# Nanobody design against zebrafish cystatin 14b

The target is cystatin 14b, tandem duplicate 2, from Danio rerio.

Target sequence: MSEAKAGAWSNEAPVTLEVLKICLQVKETIQAKIPVNCDDFIPHTFRSQLVAGTNYLVKVFIAGDECAHVWIFQDLPCNGGKLTVPDVQFPKKFDDPLNLPKK

Starting nanobody, numbered sequentially along the chain: QVQLVESGGGLVQAGGSLRLSCAVSGRTDSIYDVGWFRQAPGKEREFVATIIWLVGLTLYADSVKGRFTISRDTAKNMVFLQMNSLKIEDTALYYCAVRVSPGGGSLRSPEYYDYWGQGTQVTVSS

Modelled complex:
């Protein structure tokens, strides 16, 4: 079987309890990639994509009027569901769309 | 449509506490965010706190962090603002507001919210 074809990205939606747990598990990793003090850490909206695992793109409120767009990869359950953070874009404005990651 | 009714305002001495309530009724199957704002005489309406309905995460204005707590009861469609260590500068008309439309935006901005209550007065005396 060839490499699994990537699914479509979902539309932007409010974070769920599942996505919140994922963000909290990698909170320190995300914050380390942001060059300012993170007075807040509030995941608000997200998009997701099925691959061999799951990609999450999450809009996270960080400080004042600034947010981050965070890419999180969750591996398949058979690989322990391990989480990585391939990219963090900061600063972003609250109204900036969650853009798909470049290939 | 959605209606919001605030209650719990009143007169309190500095250092005291009040608990505000906001009842959200009508078409409530799409509550996304509920916030509290306040407006003192001669000032613009300012952000106080918001709660992200589905997950219960909260965001506060710097001026109220550590003193105010927003909470929700999803079964009753109610939002609360527990205000402790009240200061004279907390005197204002307090509004609740709800976002029921999908999409993102600034939780701190009044323009983000779709429906508003009539407000409840909080007066803090020395």
């Amino acid at each position: 079987m060839s490499e699994a074809k990537a699914g479509a990205w979902s539309n932007e939606a409010p974070v769920t309890l599942e996505v919140l747990k994922i963000c909290l598990q990698v909170k320190e990793t995300i914050q380390a990639k942001i060059p300012v003090n993170c007075d807040d850490f509030i995941p608000h909206t997200f998009r997701s994509q099925l691959v061999a695992g799951t990609n999450y793109l999450v809009k996270v409120f960080i400080a004042g009027d600034e947010c981050a767009h965070v890419w999180i990869f969750q591996d398949l359950p058979c690989n322990g569901g391990k989480l990585t953070v391939p990219d963090v874009q900061f600063p972003k404005k609250f109204d900036d769309p969650l853009n798909l990651p470049k290939k | 449509q959605v209606q919001l009714v605030e209650s719990g305002g009143g007169l309190v001495q500095a250092g005291g506490s009040l608990r505000l309530s906001c009842a959200v009724s009508g078409r409530t199957d799409s509550i996304y965010d509920v916030g509290w704002f306040r407006q003192a005489p001669g000032k613009e309406r300012e952000f106080v706190a918001t709660i992200i309905w589905l997950v219960g995460l909260t965001l506060y204005a710097d001026s109220v962090k550590g003193r105010f707590t927003i909470s929700r009861d999803t079964a009753k469609n109610m939002v609360f603002l527990q205000m402790n260590s009240l200061k004279i500068e907390d005197t204002a008309l307090y509004y609740c507001a709800v976002r029921v439309s999908p999409g993102g935006g600034s939780l701190r901005s009044p323009e983000y919210y779709d429906y508003w209550g009539q407000g409840t007065q909080v007066t803090v005396s020395s």

All structures and binding outcomes described here are computed predictions, and none has been measured in an experiment.

## Trial 1: Y32W

With Y32W in CDR1, the modelled interface improves, and this variant becomes the template, the design on which further mutations are made. The tyrosine rests against target P14, whereas tryptophan also reaches A13 and T45. Its larger ring probably covers more of this patch of loop and strand, outweighing a lost contact between binder L59 and target D40.

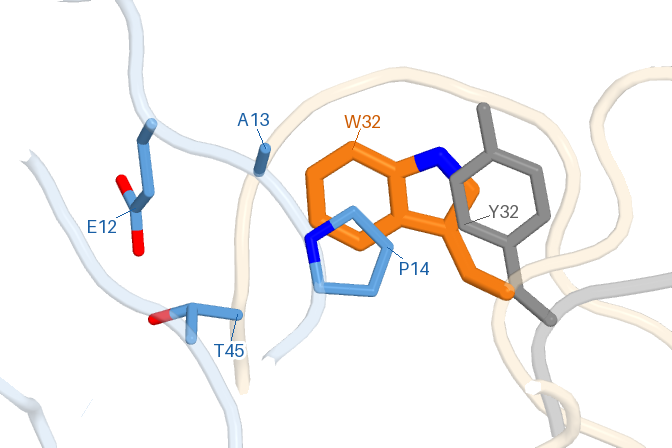
Y32W is shown with the old side chain in gray, the new one in orange, and target E12, A13, P14 and T45 in blue. These views use one predicted model apiece and draw its polar contacts as dashes; the discussion ignores those that don't recur across predictions.

## Trial 2: W32L+D33S

W32L+D33S is predicted to be severely damaging. In the template, W32 covers target A13, P14 and T45, and D33 hydrogen-bonds to target H44. The variant cannot be placed reliably on the target. Losing the broad ring, the carboxylate or both could be responsible.

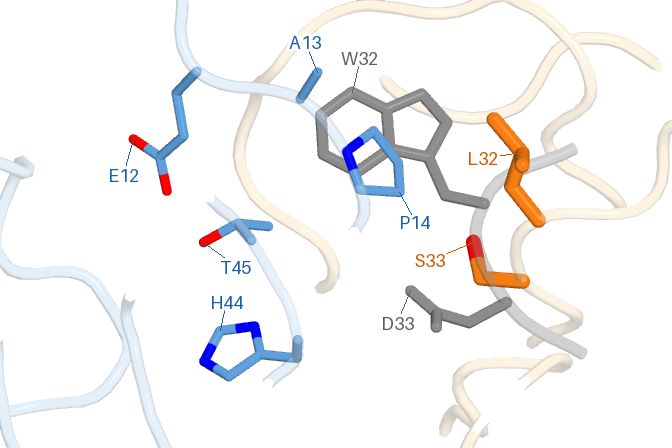
W32L+D33S is shown near target E12, A13, P14, H44 and T45.

## Trial 3: I52E+L59H

The CDR2 pair I52E+L59H makes the nanobody far less likely to bind, by the model. Binder I52 lies against target H44, and L59 against target I42 and F61. No dependable binding geometry emerges for their replacements. A charge and a polar ring plausibly suit this largely hydrophobic strand surface poorly.

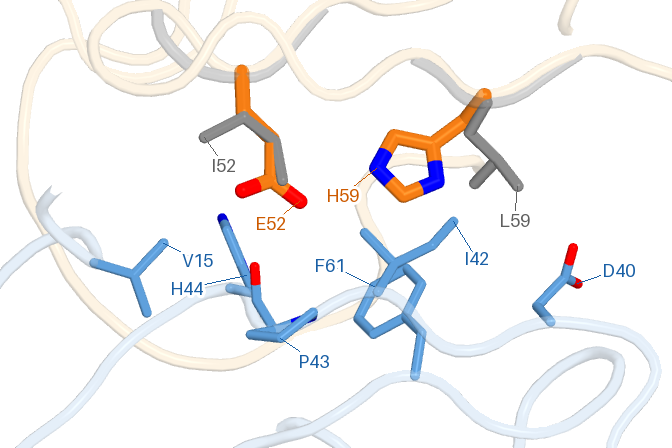
I52E+L59H is laid onto the template's pose, beside target residues including I42, H44 and F61.

## Trial 4: L54A

L54A is predicted to be tolerated, but brings no gain and is not kept. Leucine contacts target P14, while alanine only grazes target V15. The leucine contact therefore seems to contribute little.

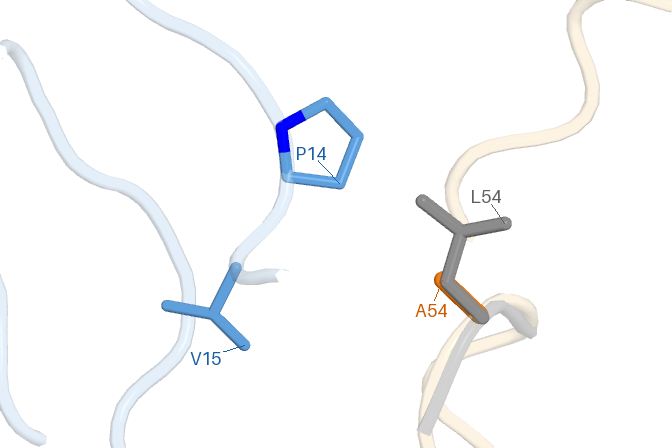
L54A is shown beside target P14 and V15.

## Trial 5: I52L+G104S

I52L+G104S is predicted to be advantageous, and both mutations enter the template. L52 keeps the contact with target H44 and adds I42. In CDR3, G104 offers a backbone hydrogen bond to target E12, whereas serine bonds to E12 and K59 and sits against D95. Binder Y112 also gains a hydrogen bond to target H44. A small hydroxyl group seems well suited to this charged patch, although either mutation could account for the gain.

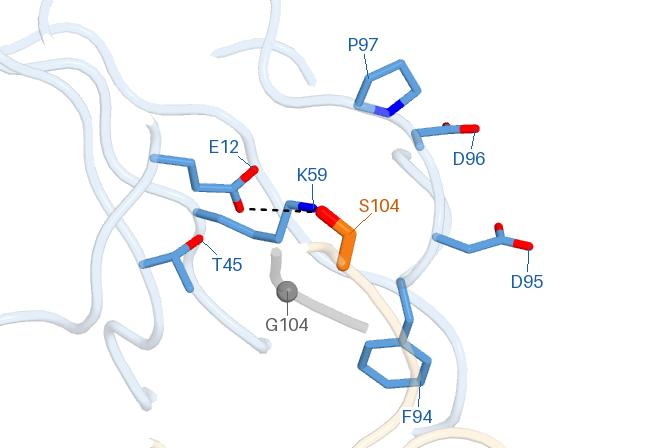
G104S is shown among target residues including E12, K59 and D95.

## Trial 6: S104M+G105Y

The modelled interface deteriorates with S104M+G105Y. Methionine gives up serine's hydrogen bonds to target E12 and K59 and only brushes D95. G105 has a backbone hydrogen bond to the backbone of target F94, a residue that tyrosine scarcely reaches. This stretch of CDR3 may need small residues to approach closely enough for hydrogen bonding.

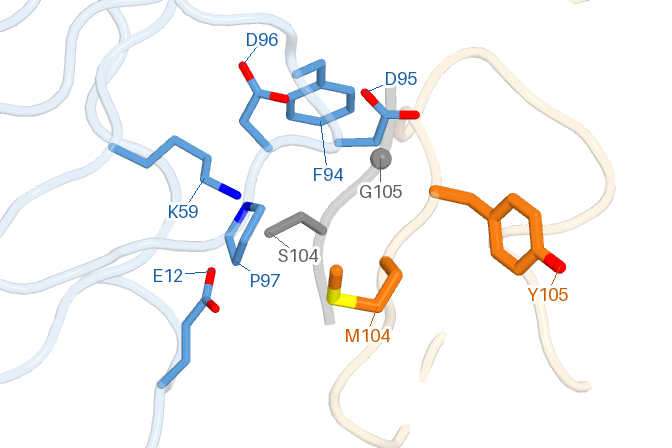
S104M+G105Y is shown with target E12, K59 and the loop from F94 to P97.

## Trial 7: T58V

T58V leaves predicted binding essentially unchanged and is not adopted. Threonine and valine have similar shapes, and both make only glancing contact with target I42, so the hydroxyl appears dispensable.

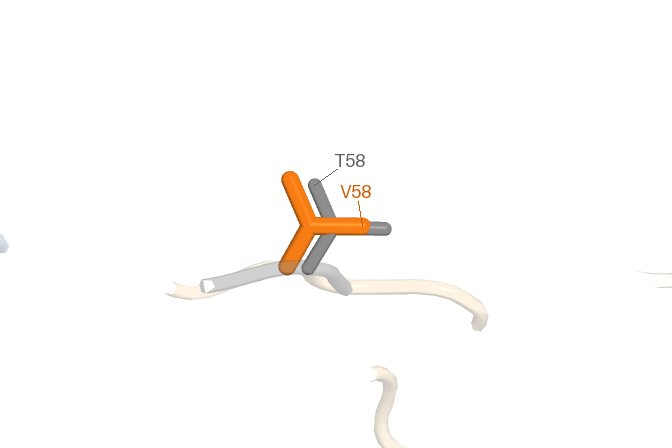
T58V is shown with no target residue near enough to be drawn.

## Trial 8: D33H+L57W

By the model, D33H+L57W is much less likely to bind. It alters both the D33 hydrogen bond to target H44 and the L57 packing against target L20 and I42, and the nanobody's placement becomes uncertain. Histidine may be a poor substitute for the carboxylate, or tryptophan may be too bulky for the leucine's site.

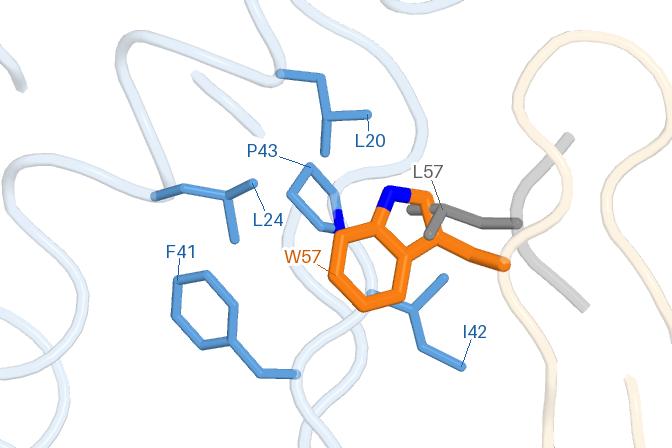
L57W is shown with target L20, L24, F41, I42 and P43.

## Trial 9: L52V+S104G

L52V+S104G is predicted to be damaging. The shorter valine retains target H44 but loses I42. Returning to glycine at 104 removes the hydrogen bonds to target E12 and K59 and the packing against D95. Binder D33 gains packing against target H44, apparently too little to compensate. The result agrees with trial 5, but again leaves the two positions unseparated.

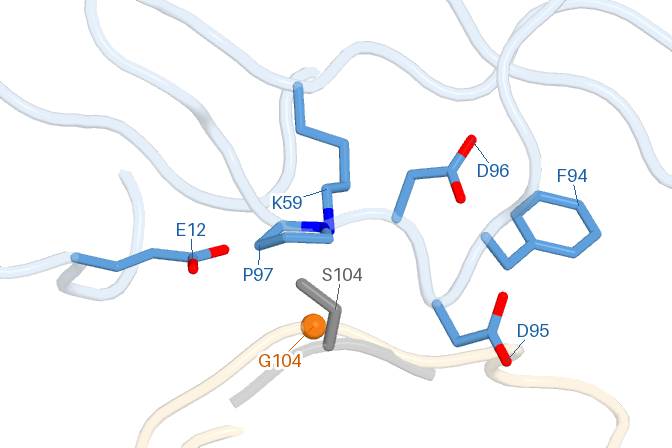
S104G is shown near target E12, K59 and F94 through P97.

## Trial 10: W32L+L59M

With W32L+L59M, the modelled interface deteriorates. L32 holds target P14 but loses A13 and T45, and binder S104 no longer rests against target D95. M59 keeps target I42 and adds F61, which makes the missing tryptophan the likelier cause. Since this variant can still be placed on the target, D33S probably contributes to the larger loss in trial 2.

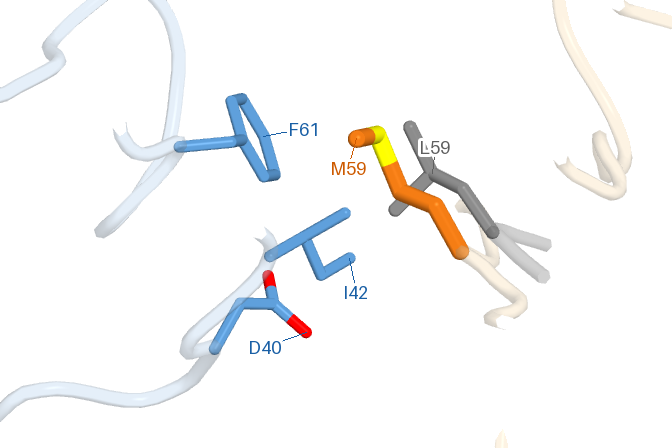
L59M is shown beside target D40, I42 and F61.

## Trial 11: L54K+R108Y

The pair L54K+R108Y is predicted to be tolerated, and the template stays as it is. Lysine, like leucine in this template, merely skirts target P14, V15 and L17. R108 lies at the fringe of target D40 and G64, while tyrosine settles against target F94. That aromatic contact brings no evident net benefit.

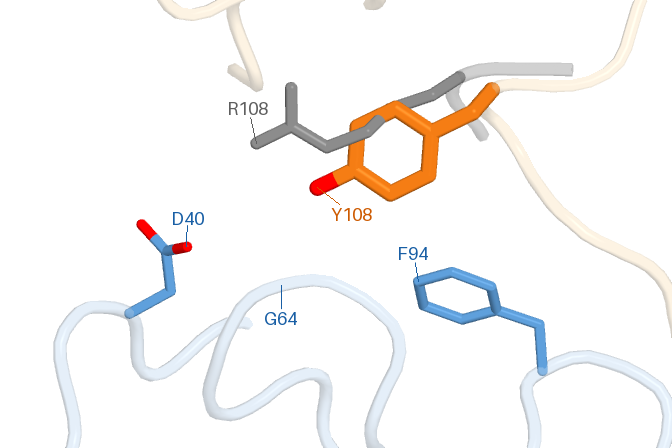
R108Y is shown with target D40, G64 and F94.

## Trial 12: V55T+L107V

V55T+L107V is more likely to bind, by the model, and becomes the template. T55 keeps valine's contacts with target V15, L17 and L20 but loses T16. V107 contacts target F61 as well as H44, where the template's leucine meets only H44. Elsewhere, binder R108 gains packing against target F94, while L52 loses target I42 and S104 loses target D95. The compact valine may seat CDR3 better on the strands, but these mixed changes do not clearly explain the gain or assign it to either mutation.

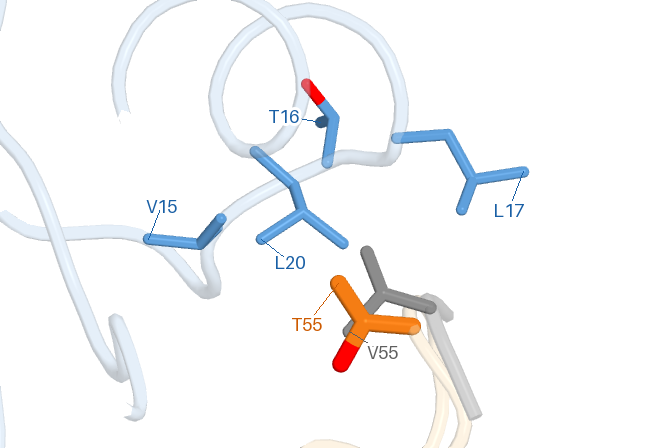
V55T is shown beside target V15, T16, L17 and L20.

## Trial 13: W32F+L54P

The modelled interface deteriorates sharply with W32F+L54P. W32 spans target E12, A13, P14 and T45, whereas phenylalanine meets P14 and H44. Proline loses the L54 contact with target T16 and sits loosely near P14, V15 and L17. Binder S104 gains a hydrogen bond to target K59 that the current template lacks. The smaller ring may cover too little surface, and proline may distort CDR2 at a position that accepts alanine and lysine.

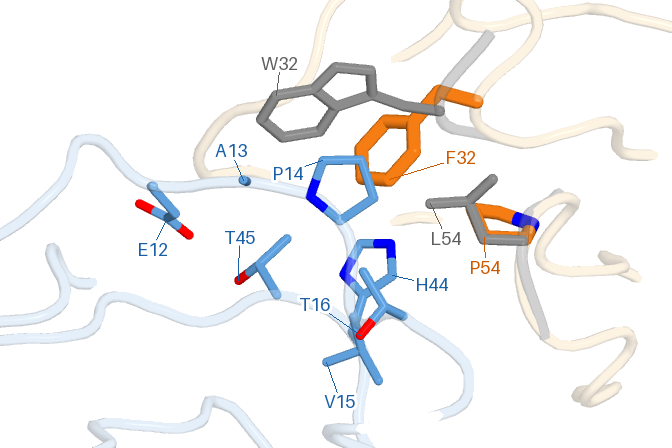
W32F+L54P is shown with target E12 through T16, H44 and T45.

## Trial 14: G105A+R108I

G105A+R108I is predicted to be highly damaging. In the template, G105 lightly touches target H44, K59, F94 and D95, and R108 leans on F94. The variant has no trustworthy docked structure. Even a methyl group may crowd position 105, consistent with trial 6, but the branched isoleucine could also be at fault.

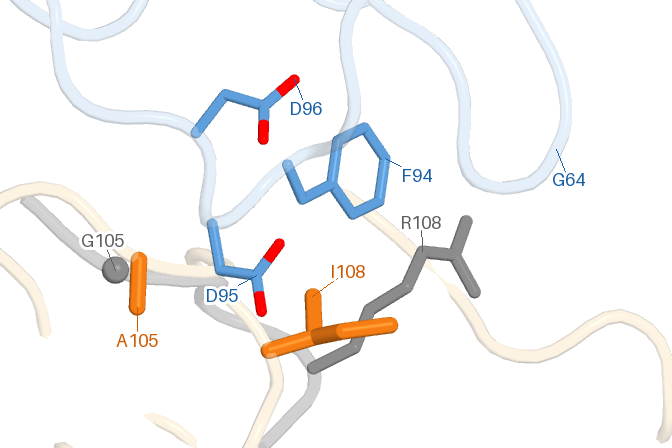
G105A+R108I is overlaid on the template's pose, near target G64, F94, D95 and D96.

## Trial 15: L57R+T58I

L57R+T58I leaves the nanobody far less likely to bind, by the model. L57 sits against target L20 and I42, T58 hardly reaches I42, and the variant's position on the target is unresolved. Because position 58 accepts valine, the stronger suspect is the charge that arginine brings to a hydrophobic patch.

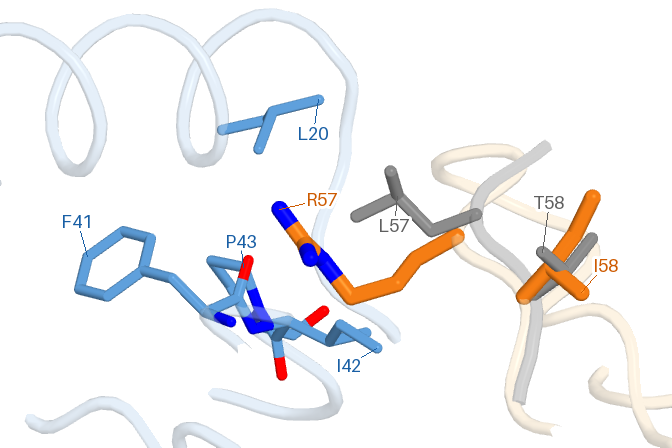
L57R+T58I is laid onto the template's pose, beside target L20, F41, I42 and P43.

## Trial 16: R108W

R108W alone is predicted to be very damaging. Arginine lies against target F94, but with tryptophan the model finds no reliable arrangement of the complex. Tyrosine is tolerated in trial 11, on an earlier template and alongside L54K, so loss of charge seems an incomplete explanation. Tryptophan's size or shape may matter more.

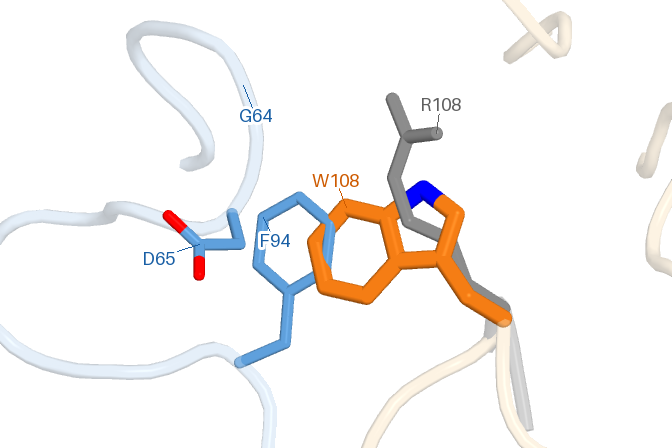
R108W is superimposed on the template's pose, with target G64, D65 and F94.

## The final design: Y32W+I52L+V55T+G104S+L107V

The best design is the template from trial 12, which also carries the mutations from trials 1 and 5. By the model, it is far more likely to bind than the starting nanobody, and its interface is predicted with confidence.

Final sequence: QVQLVESGGGLVQAGGSLRLSCAVSGRTDSIWDVGWFRQAPGKEREFVATILWLTGLTLYADSVKGRFTISRDTAKNMVFLQMNSLKIEDTALYYCAVRVSPGSGSVRSPEYYDYWGQGTQVTVSS

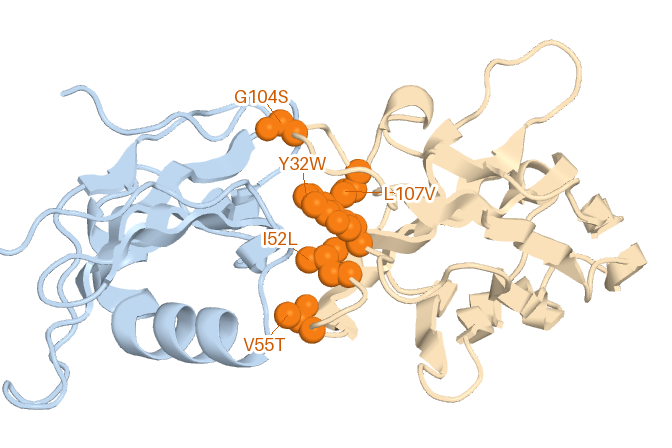
The whole final complex is shown with the target in pale blue, the binder in pale orange, and side chains that differ from the start as orange spheres.

## What this target wants from a binder

The predictions favor a binder that surrounds target H44, with hydrogen bonds from D33 and Y112 and aliphatic packing from L52 and V107. They also favor tryptophan at binder position 32, spread over target E12, A13, P14 and T45. Y32W is the only gain traced to a single mutation.

In CDR2, the favored leucines at 57 and 59 cover the hydrophobic surface of target L20, I42 and F61, while a small branched residue at 55 meets target V15, L17 and L20. In CDR3, the predictions favor serine at 104, bonded to target E12 and resting against P97, followed by glycine at 105. Binder S106 and R108 lie against target F94. Binder positions 54 and 58 appear more permissive.

The predictions argue directly against tryptophan at binder position 108. They also suggest avoiding smaller side chains at 32, replacement of D33, charges at 52 or 57, tryptophan at 57, proline at 54, and added bulk beyond S104 and G105. Those warnings come from paired mutations, so each remains an inference.